The starting design was a 92-residue minibinder that sat against the N-terminal stretch of its target, a leucine-rich repeat-containing N-terminal plant-type domain-containing protein from Brassicaceae.

Target sequence: MSSPQLSKLDFSYNDFSGHIFQGLGRCLRLSVLRAGFNNLSGEIPSDIYNLSKLEQLFLPANQLTGKIDNNITRLKKLTSLELYFNHLEGEIPMDIGKLSSLQLHINNLTGLRALAF

Starting design: GSARLDVYILDEDSGKEYELTIDEDDDDLSEEEVEERFEEKMPDFDDDADDDDDDDDDDDDDIWIRITRSSGASSAELFAAVLPALLDFLSR

In silico complex, binder last:
């Protein structure tokens, strides 16, 4: 089965709920994934980190939980990671600085204050 | 009220645009029914299948998809059915 012919997927600014669909890791051409401003829950699926062409991951303003996975560094083309207004916890992965072009927008109003720069 | 989704599909290379509406009022809303709707609304989408023998596989298939809820009813179940079917259609 070939990968879907999909480079950009946007379902942000809706009221969708449930977990992020785990099959998105099939979309090997995906460069932009935008699902922010919904009611999504659960953790970011681990197969998202297979999307080696991903440049933008936009997930703010949901109910996402868990940690920012160290495998985020596998997304070597990533230039924008926006995760603010969620329920994420833990520390920013130490190797995230290897993503030299990355602009990082993580909201740490309460849970991530200790990592402020 | 019933859930309703608007699906916008743009082939950025050709400029072809497709707009579909999918709602929960259908009696047989299965993955196959959803795929039939994509085939009905995008009959020329498969015309490029014979051109996929290019080894450089990257520039002909910049597909952009926007999915929005178009009614006030919760669309979580409809979205959960539509997204996998759409991805299967795009894998053809």
């Amino acid at each position: 089965m070939s990968s879907p012919q999909l480079s950009k997927l946007d379902f942000s600014y809706n009221d969708f709920s449930g977990h992020i669909f785990q099959g998105l890791g099939r979309c090997l051409r995906l460069s932009v994934l935008r699902a922010g401003f919904n009611n999504l829950s659960g953790e970011i699926p681990s197969d998202i980190y297979n999307l080696s062409k991903l440049e933008q991951l936009f997930l703010p303003a949901n109910q996402l939980t868990g940690k920012i996975d160290n495998n985020i560094t596998r997304l070597k083309k990533l230039t924008s990671l926006e995760l603010y207004f969620n329920h994420l916890e833990g520390e920013i992965p130490m190797d995230i600085g290897k993503l030299s072009s990355l602009q990082l927008h993580i909201n740490n109003l309460t849970g991530l204050r200790a990592l402020a720069f | 009220g019933s859930a309703r989704l608007d699906v916008y599909i743009l082939d950025e290379d050709s400029g072809k645009e497709y707009e579909l509406t999918i709602d929960e009022d259908d009696d047989d809303l299965s993955e196959e029914e959803v795929e039939e709707r994509f085939e009905e609304k995008m009959p020329d989408f498969d015309d490029d299948a014979d051109d996929d023998d290019d080894d450089d596989d990257d520039d002909d298939d910049d597909i952009w998809i926007r999915i929005t809820r178009s009614s006030g009813a919760s669309s979580a179940e409809l979205f959960a059915a539509v997204l996998p079917a759409l991805l299967d259609f795009l894998s053809r």

The binder's third strand paired with the target backbone through I63, I65 and I67, while its R66 and R69 formed salt bridges with target D10 and D15. Its second helix laid F79, L83, L87 and L90 on a nonpolar surface that included target P4, L6, F11, F16 and F21.

All structures and outcomes here came from computation, with nothing measured at the bench. Each variant was built from the incumbent, the best design up to that point, and compared with it.

## Variant 1

I67T with L90E gave a large predicted loss, and the binder could not be placed reliably. I67 had rested on target F16, and L90 on target P4 and L6. Polar replacements probably suited these nonpolar neighbours badly, though neither change was tested alone.

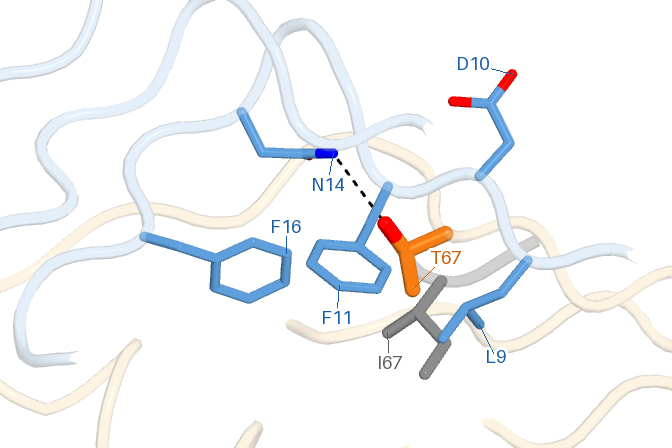
I67T is shown with target L9, D10, F11, N14 and F16, with the old side chain gray, the new one orange and the target residues blue. The close-ups each come from a single predicted structure, whose polar contacts are dashed; only those that persist from model to model count as bonds in the text.

## Variant 2

D61S left predicted binding about level, and was not kept. Serine gave up the loop's salt bridge to target R29 and only grazed that residue, suggesting that the charge pair contributed little.

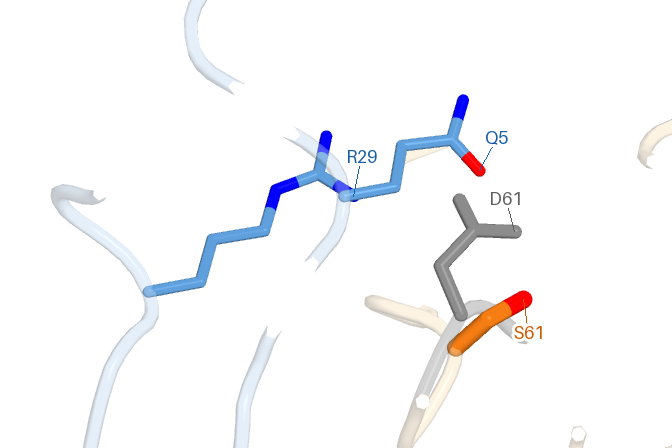
D61S appears beside target Q5 and R29.

## Variant 3

Together, T68F and F79I were computed to be unfavorable. Binder position 68 stayed marginal, and I79 still met target F11 and F16, but binder R66 lost its hydrogen bond to the target S12 backbone. An aromatic ring at 79 may fit the two phenylalanines better, although T68F could also be responsible.

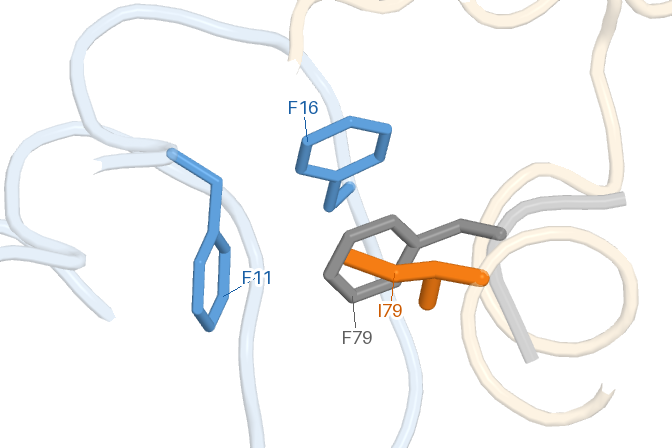
F79I is drawn with target F11 and F16.

## Variant 4

With S75F and L87M, the modelled interface deteriorated sharply. F75 only brushed target F16, where serine had packed. M87 kept target F21 and C27 and added P4, L24 and R26, but binder R66 lost its salt bridge to target D10 and its hydrogen bond to the S12 backbone. Wider helix contact may have come at the strand's expense.

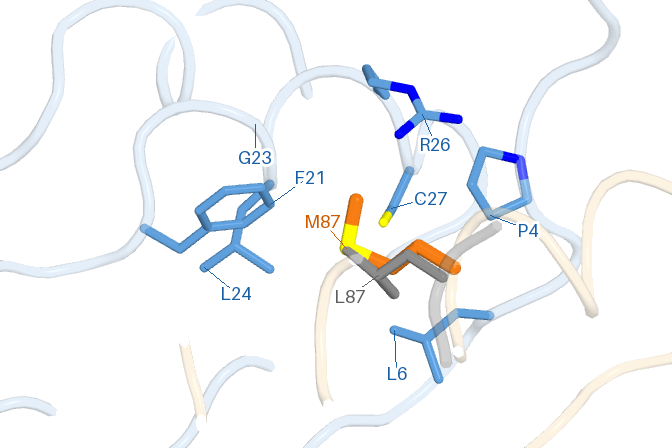
L87M is shown among target P4, L6, F21, G23, L24, R26 and C27.

## Variant 5

Combining D61S with L90F made no appreciable predicted difference. F90 lost leucine's packing on target P4 and L6 and its backbone hydrogen bond with Q5. Binder S61 picked up both the P4 contact and a backbone bond to Q5, perhaps compensating. The incumbent stayed.

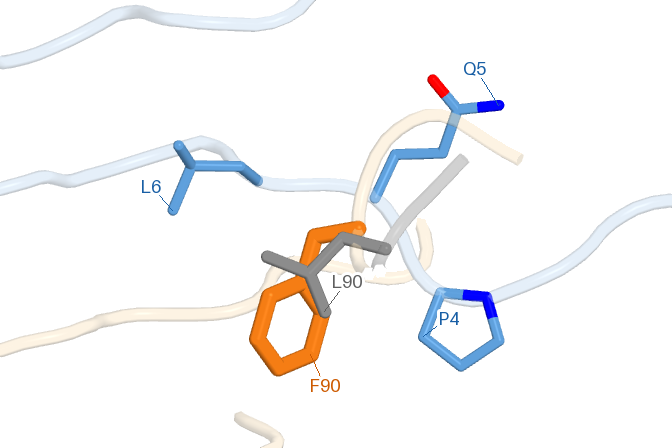
L90F is drawn beside target P4, Q5 and L6.

## Variant 6

T68I with L90F was computed to be roughly neutral, and neither was retained. I68 had no lasting target contact. In a shifted pose, F90 lay against target P4 and L6, its backbone bond moving from Q5 to L6. Binder R66 lost its salt bridge to target D10, possibly offset by new hydrogen bonds from binder E12 and D60.

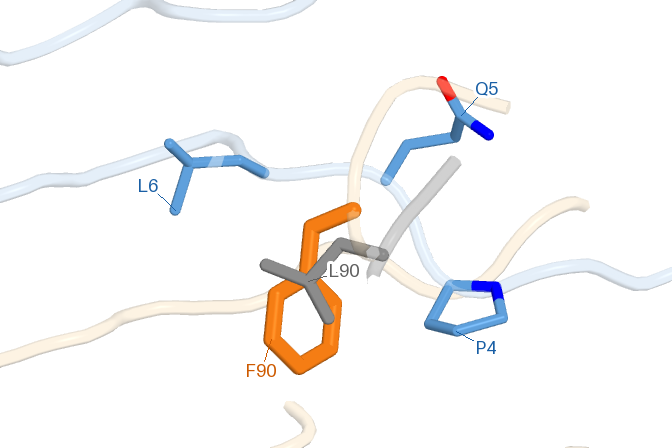
This variant's L90F appears with target P4, Q5 and L6.

## Variant 7

I65T and A76Q produced a much poorer predicted binder, with no dependable pose. I65 had packed against target L6 and L9 from the middle of the paired strand, whereas A76 had hardly reached target S17. A hydroxyl beside two leucines is a plausible cause, but the glutamine cannot be excluded.

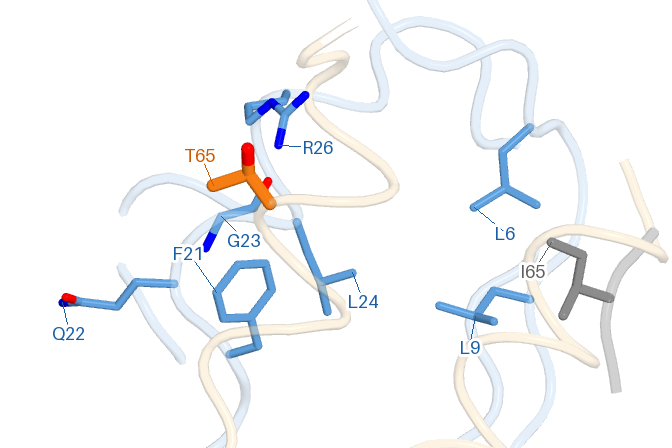
I65T, with the variant laid onto the earlier pose, is shown with target L6, L9, F21, Q22, G23, L24 and R26.

## Variant 8

I65V and P84E brought a predicted gain, and this variant became the incumbent. V65 preserved the packing on target L6 and L9 and the backbone bonds with K8 and D10. E84 met target F21 as proline had, while binder I67 lost its packing on target F16. These contacts do not explain the gain. Removing a proline may have steadied the helix, but the two changes were not separated.

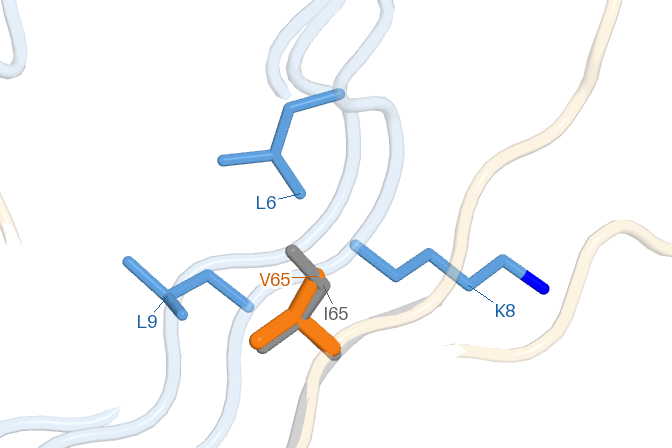
I65V is shown against target L6, K8 and L9.

## Variant 9

I63T plus I67Q was computed to be strongly unfavorable, and no trustworthy placement emerged. Both isoleucines had made backbone hydrogen bonds, I63 with target S7 and K8, and I67 with target D10 and N14. Polar residues can form the same bonds, so the nonpolar side chains probably helped hold the strand in position.

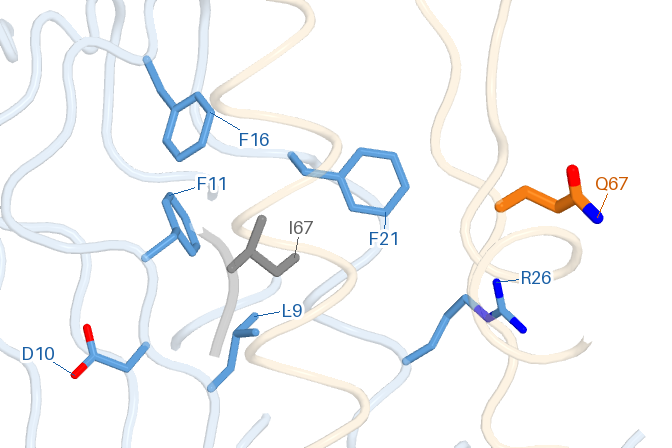
I67Q, with the variant superimposed on the earlier pose, appears with target L9, D10, F11, F16, F21 and R26.

## Variant 10

After R69K and A76S, predicted binding was much the same, so the incumbent stood. Lysine reproduced arginine's backbone bond to target N14, its packing on D15 and F16, and its salt bridge with D15. Either long, positive side chain seemed adequate. S76 merely skimmed target S17.

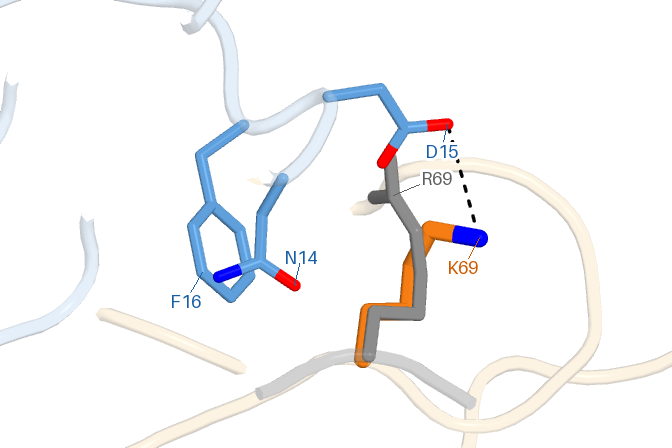
R69K is drawn with target N14, D15 and F16.

## Variant 11

I67V with L87F yielded neither a predicted gain nor a loss, and was set aside. Valine, still nonpolar and branched, kept the backbone bonds to target D10 and N14. F87 added target L6, G23 and L24 to leucine's contacts with P4, F21 and C27. The site apparently had room for a ring, without an evident benefit from filling it.

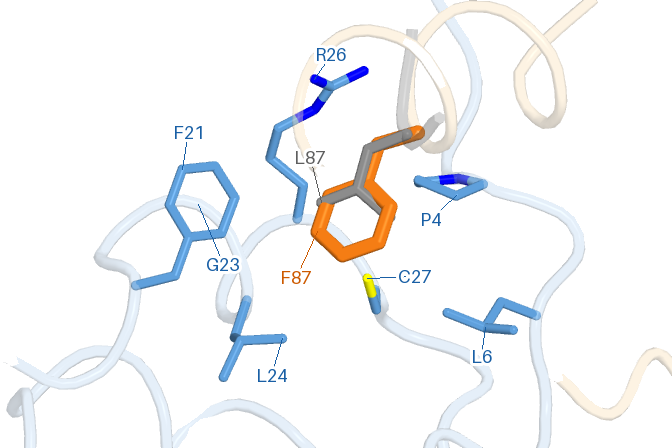
L87F appears among target P4, L6, F21, G23, L24, R26 and C27.

## Variant 12

I63Q and V65Y led to a large predicted loss, leaving the binding position uncertain. V65 had fitted against target L6 and L9, and I63 against target Q5. Tyrosine may have been too bulky for the strand to pair, glutamine too polar, or both.

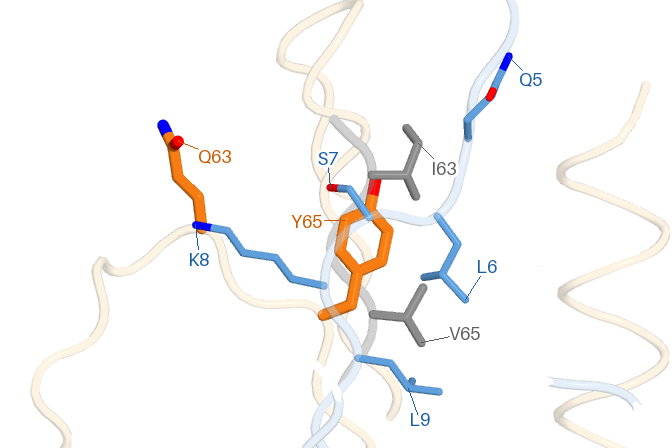
V65Y and I63Q are shown with target Q5, L6, S7, K8 and L9.

## Variant 13

D62N was neutral in the prediction and was not adopted. Both aspartate and asparagine scarcely reached target S7, so this loop charge seemed unimportant.

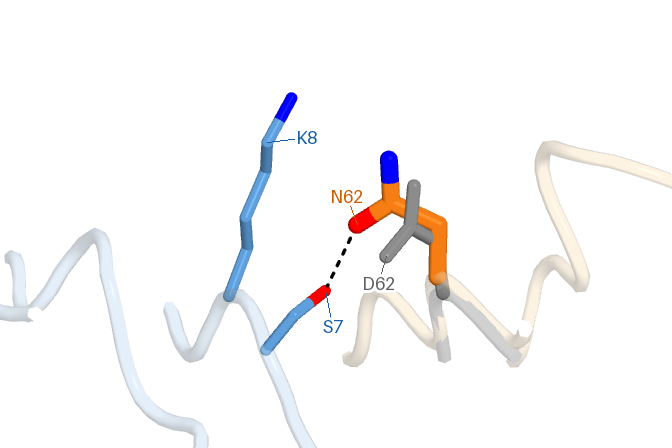
D62N is drawn near target S7 and K8.

## Variant 14

Under D47L and D60N, the modelled interface held about level, and the incumbent remained. D47 had only grazed target Q5, and L47 made no persistent contact. Binder position 60 had none before or after, consistent with both sites being peripheral.

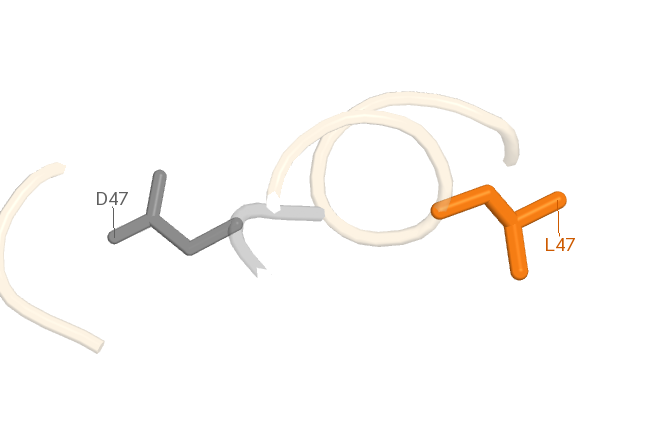
D47L is shown with the old binder laid onto the new pose and no target residue near enough to draw.

## Variant 15

L20V made a better predicted binder, which became the incumbent. Neither leucine nor valine at this site on the binder's second strand held a steady contact with the target, so the contacts offer no explanation. Valine's preference for strands may have helped the binder's own fold.

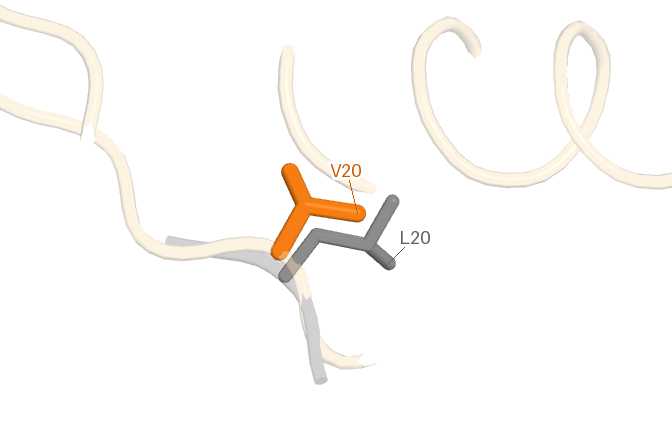
L20V appears with no target residue close enough to be drawn.

## Variant 16

On its own, A76S was computed to have little effect and was not carried forward. Like alanine, serine lay at the fringe of target S17 and G18, where either small side chain seemed acceptable.

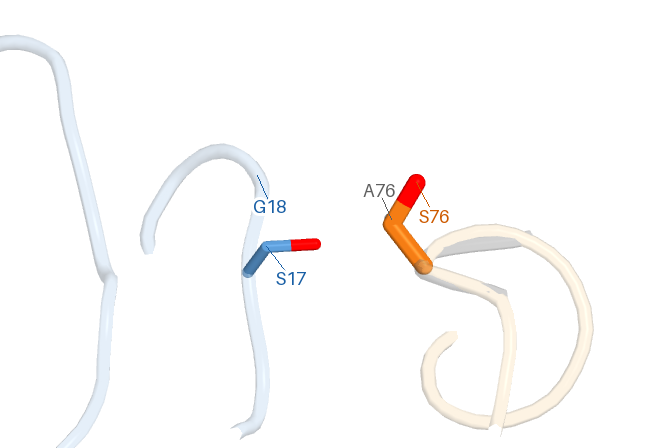
A76S is shown beside target S17 and G18.

## Variant 17

D62N, now made alongside the inherited V20, again left predicted binding essentially unchanged. Its contact with target S7 remained faint, and the incumbent was kept.

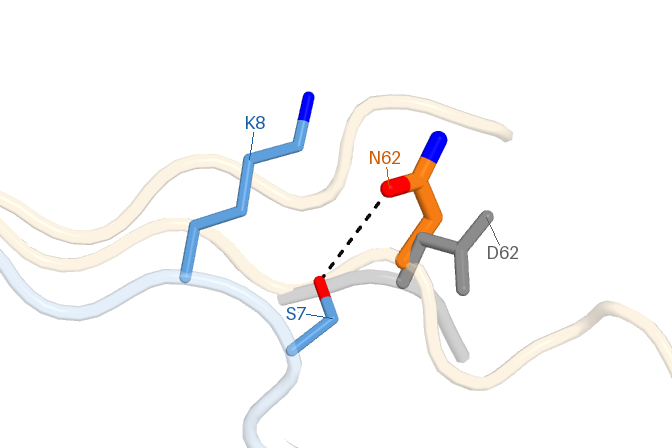
D62N appears with target S7 and K8.

## The resulting design

The best design overall was variant 15, which carried L20V, I65V and P84E. It was a better predicted binder than the start, with a confidently modelled interface.

Final design: GSARLDVYILDEDSGKEYEVTIDEDDDDLSEEEVEERFEEKMPDFDDDADDDDDDDDDDDDDIWVRITRSSGASSAELFAAVLEALLDFLSR

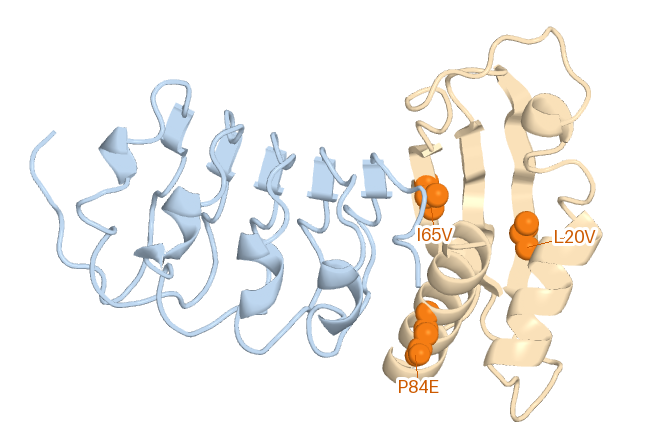
The whole final complex is shown with the target pale blue, the binder pale orange and the side chains that differ from the start as orange spheres.

Against this target, the predictions favor a binder strand that pairs with the backbone from target S7 to D10 and carries branched, nonpolar side chains: isoleucine at 63, and isoleucine or valine at 65 and 67. Positive residues complement the target's aspartates, with binder R66 facing D10 and arginine or lysine at 69 facing D15.

They also favor a nonpolar helix face, with binder F79 on target F11 and F16, binder L83 and L87 around target F21, and binder L90 on target P4 and L6. Phenylalanine was tolerated at 87 and 90 in paired changes. Valine at 20 was favorable alone, while E84 was tested only together with V65. Removing charges from the binder's acidic loop offered no predicted benefit.

The main thing to avoid is a polar or bulky residue at binder 63, 65 or 67, since every variant with one lost its reliable pose, although each carried two changes. The predictions also argue against the pairs T68F with F79I and S75F with L87M.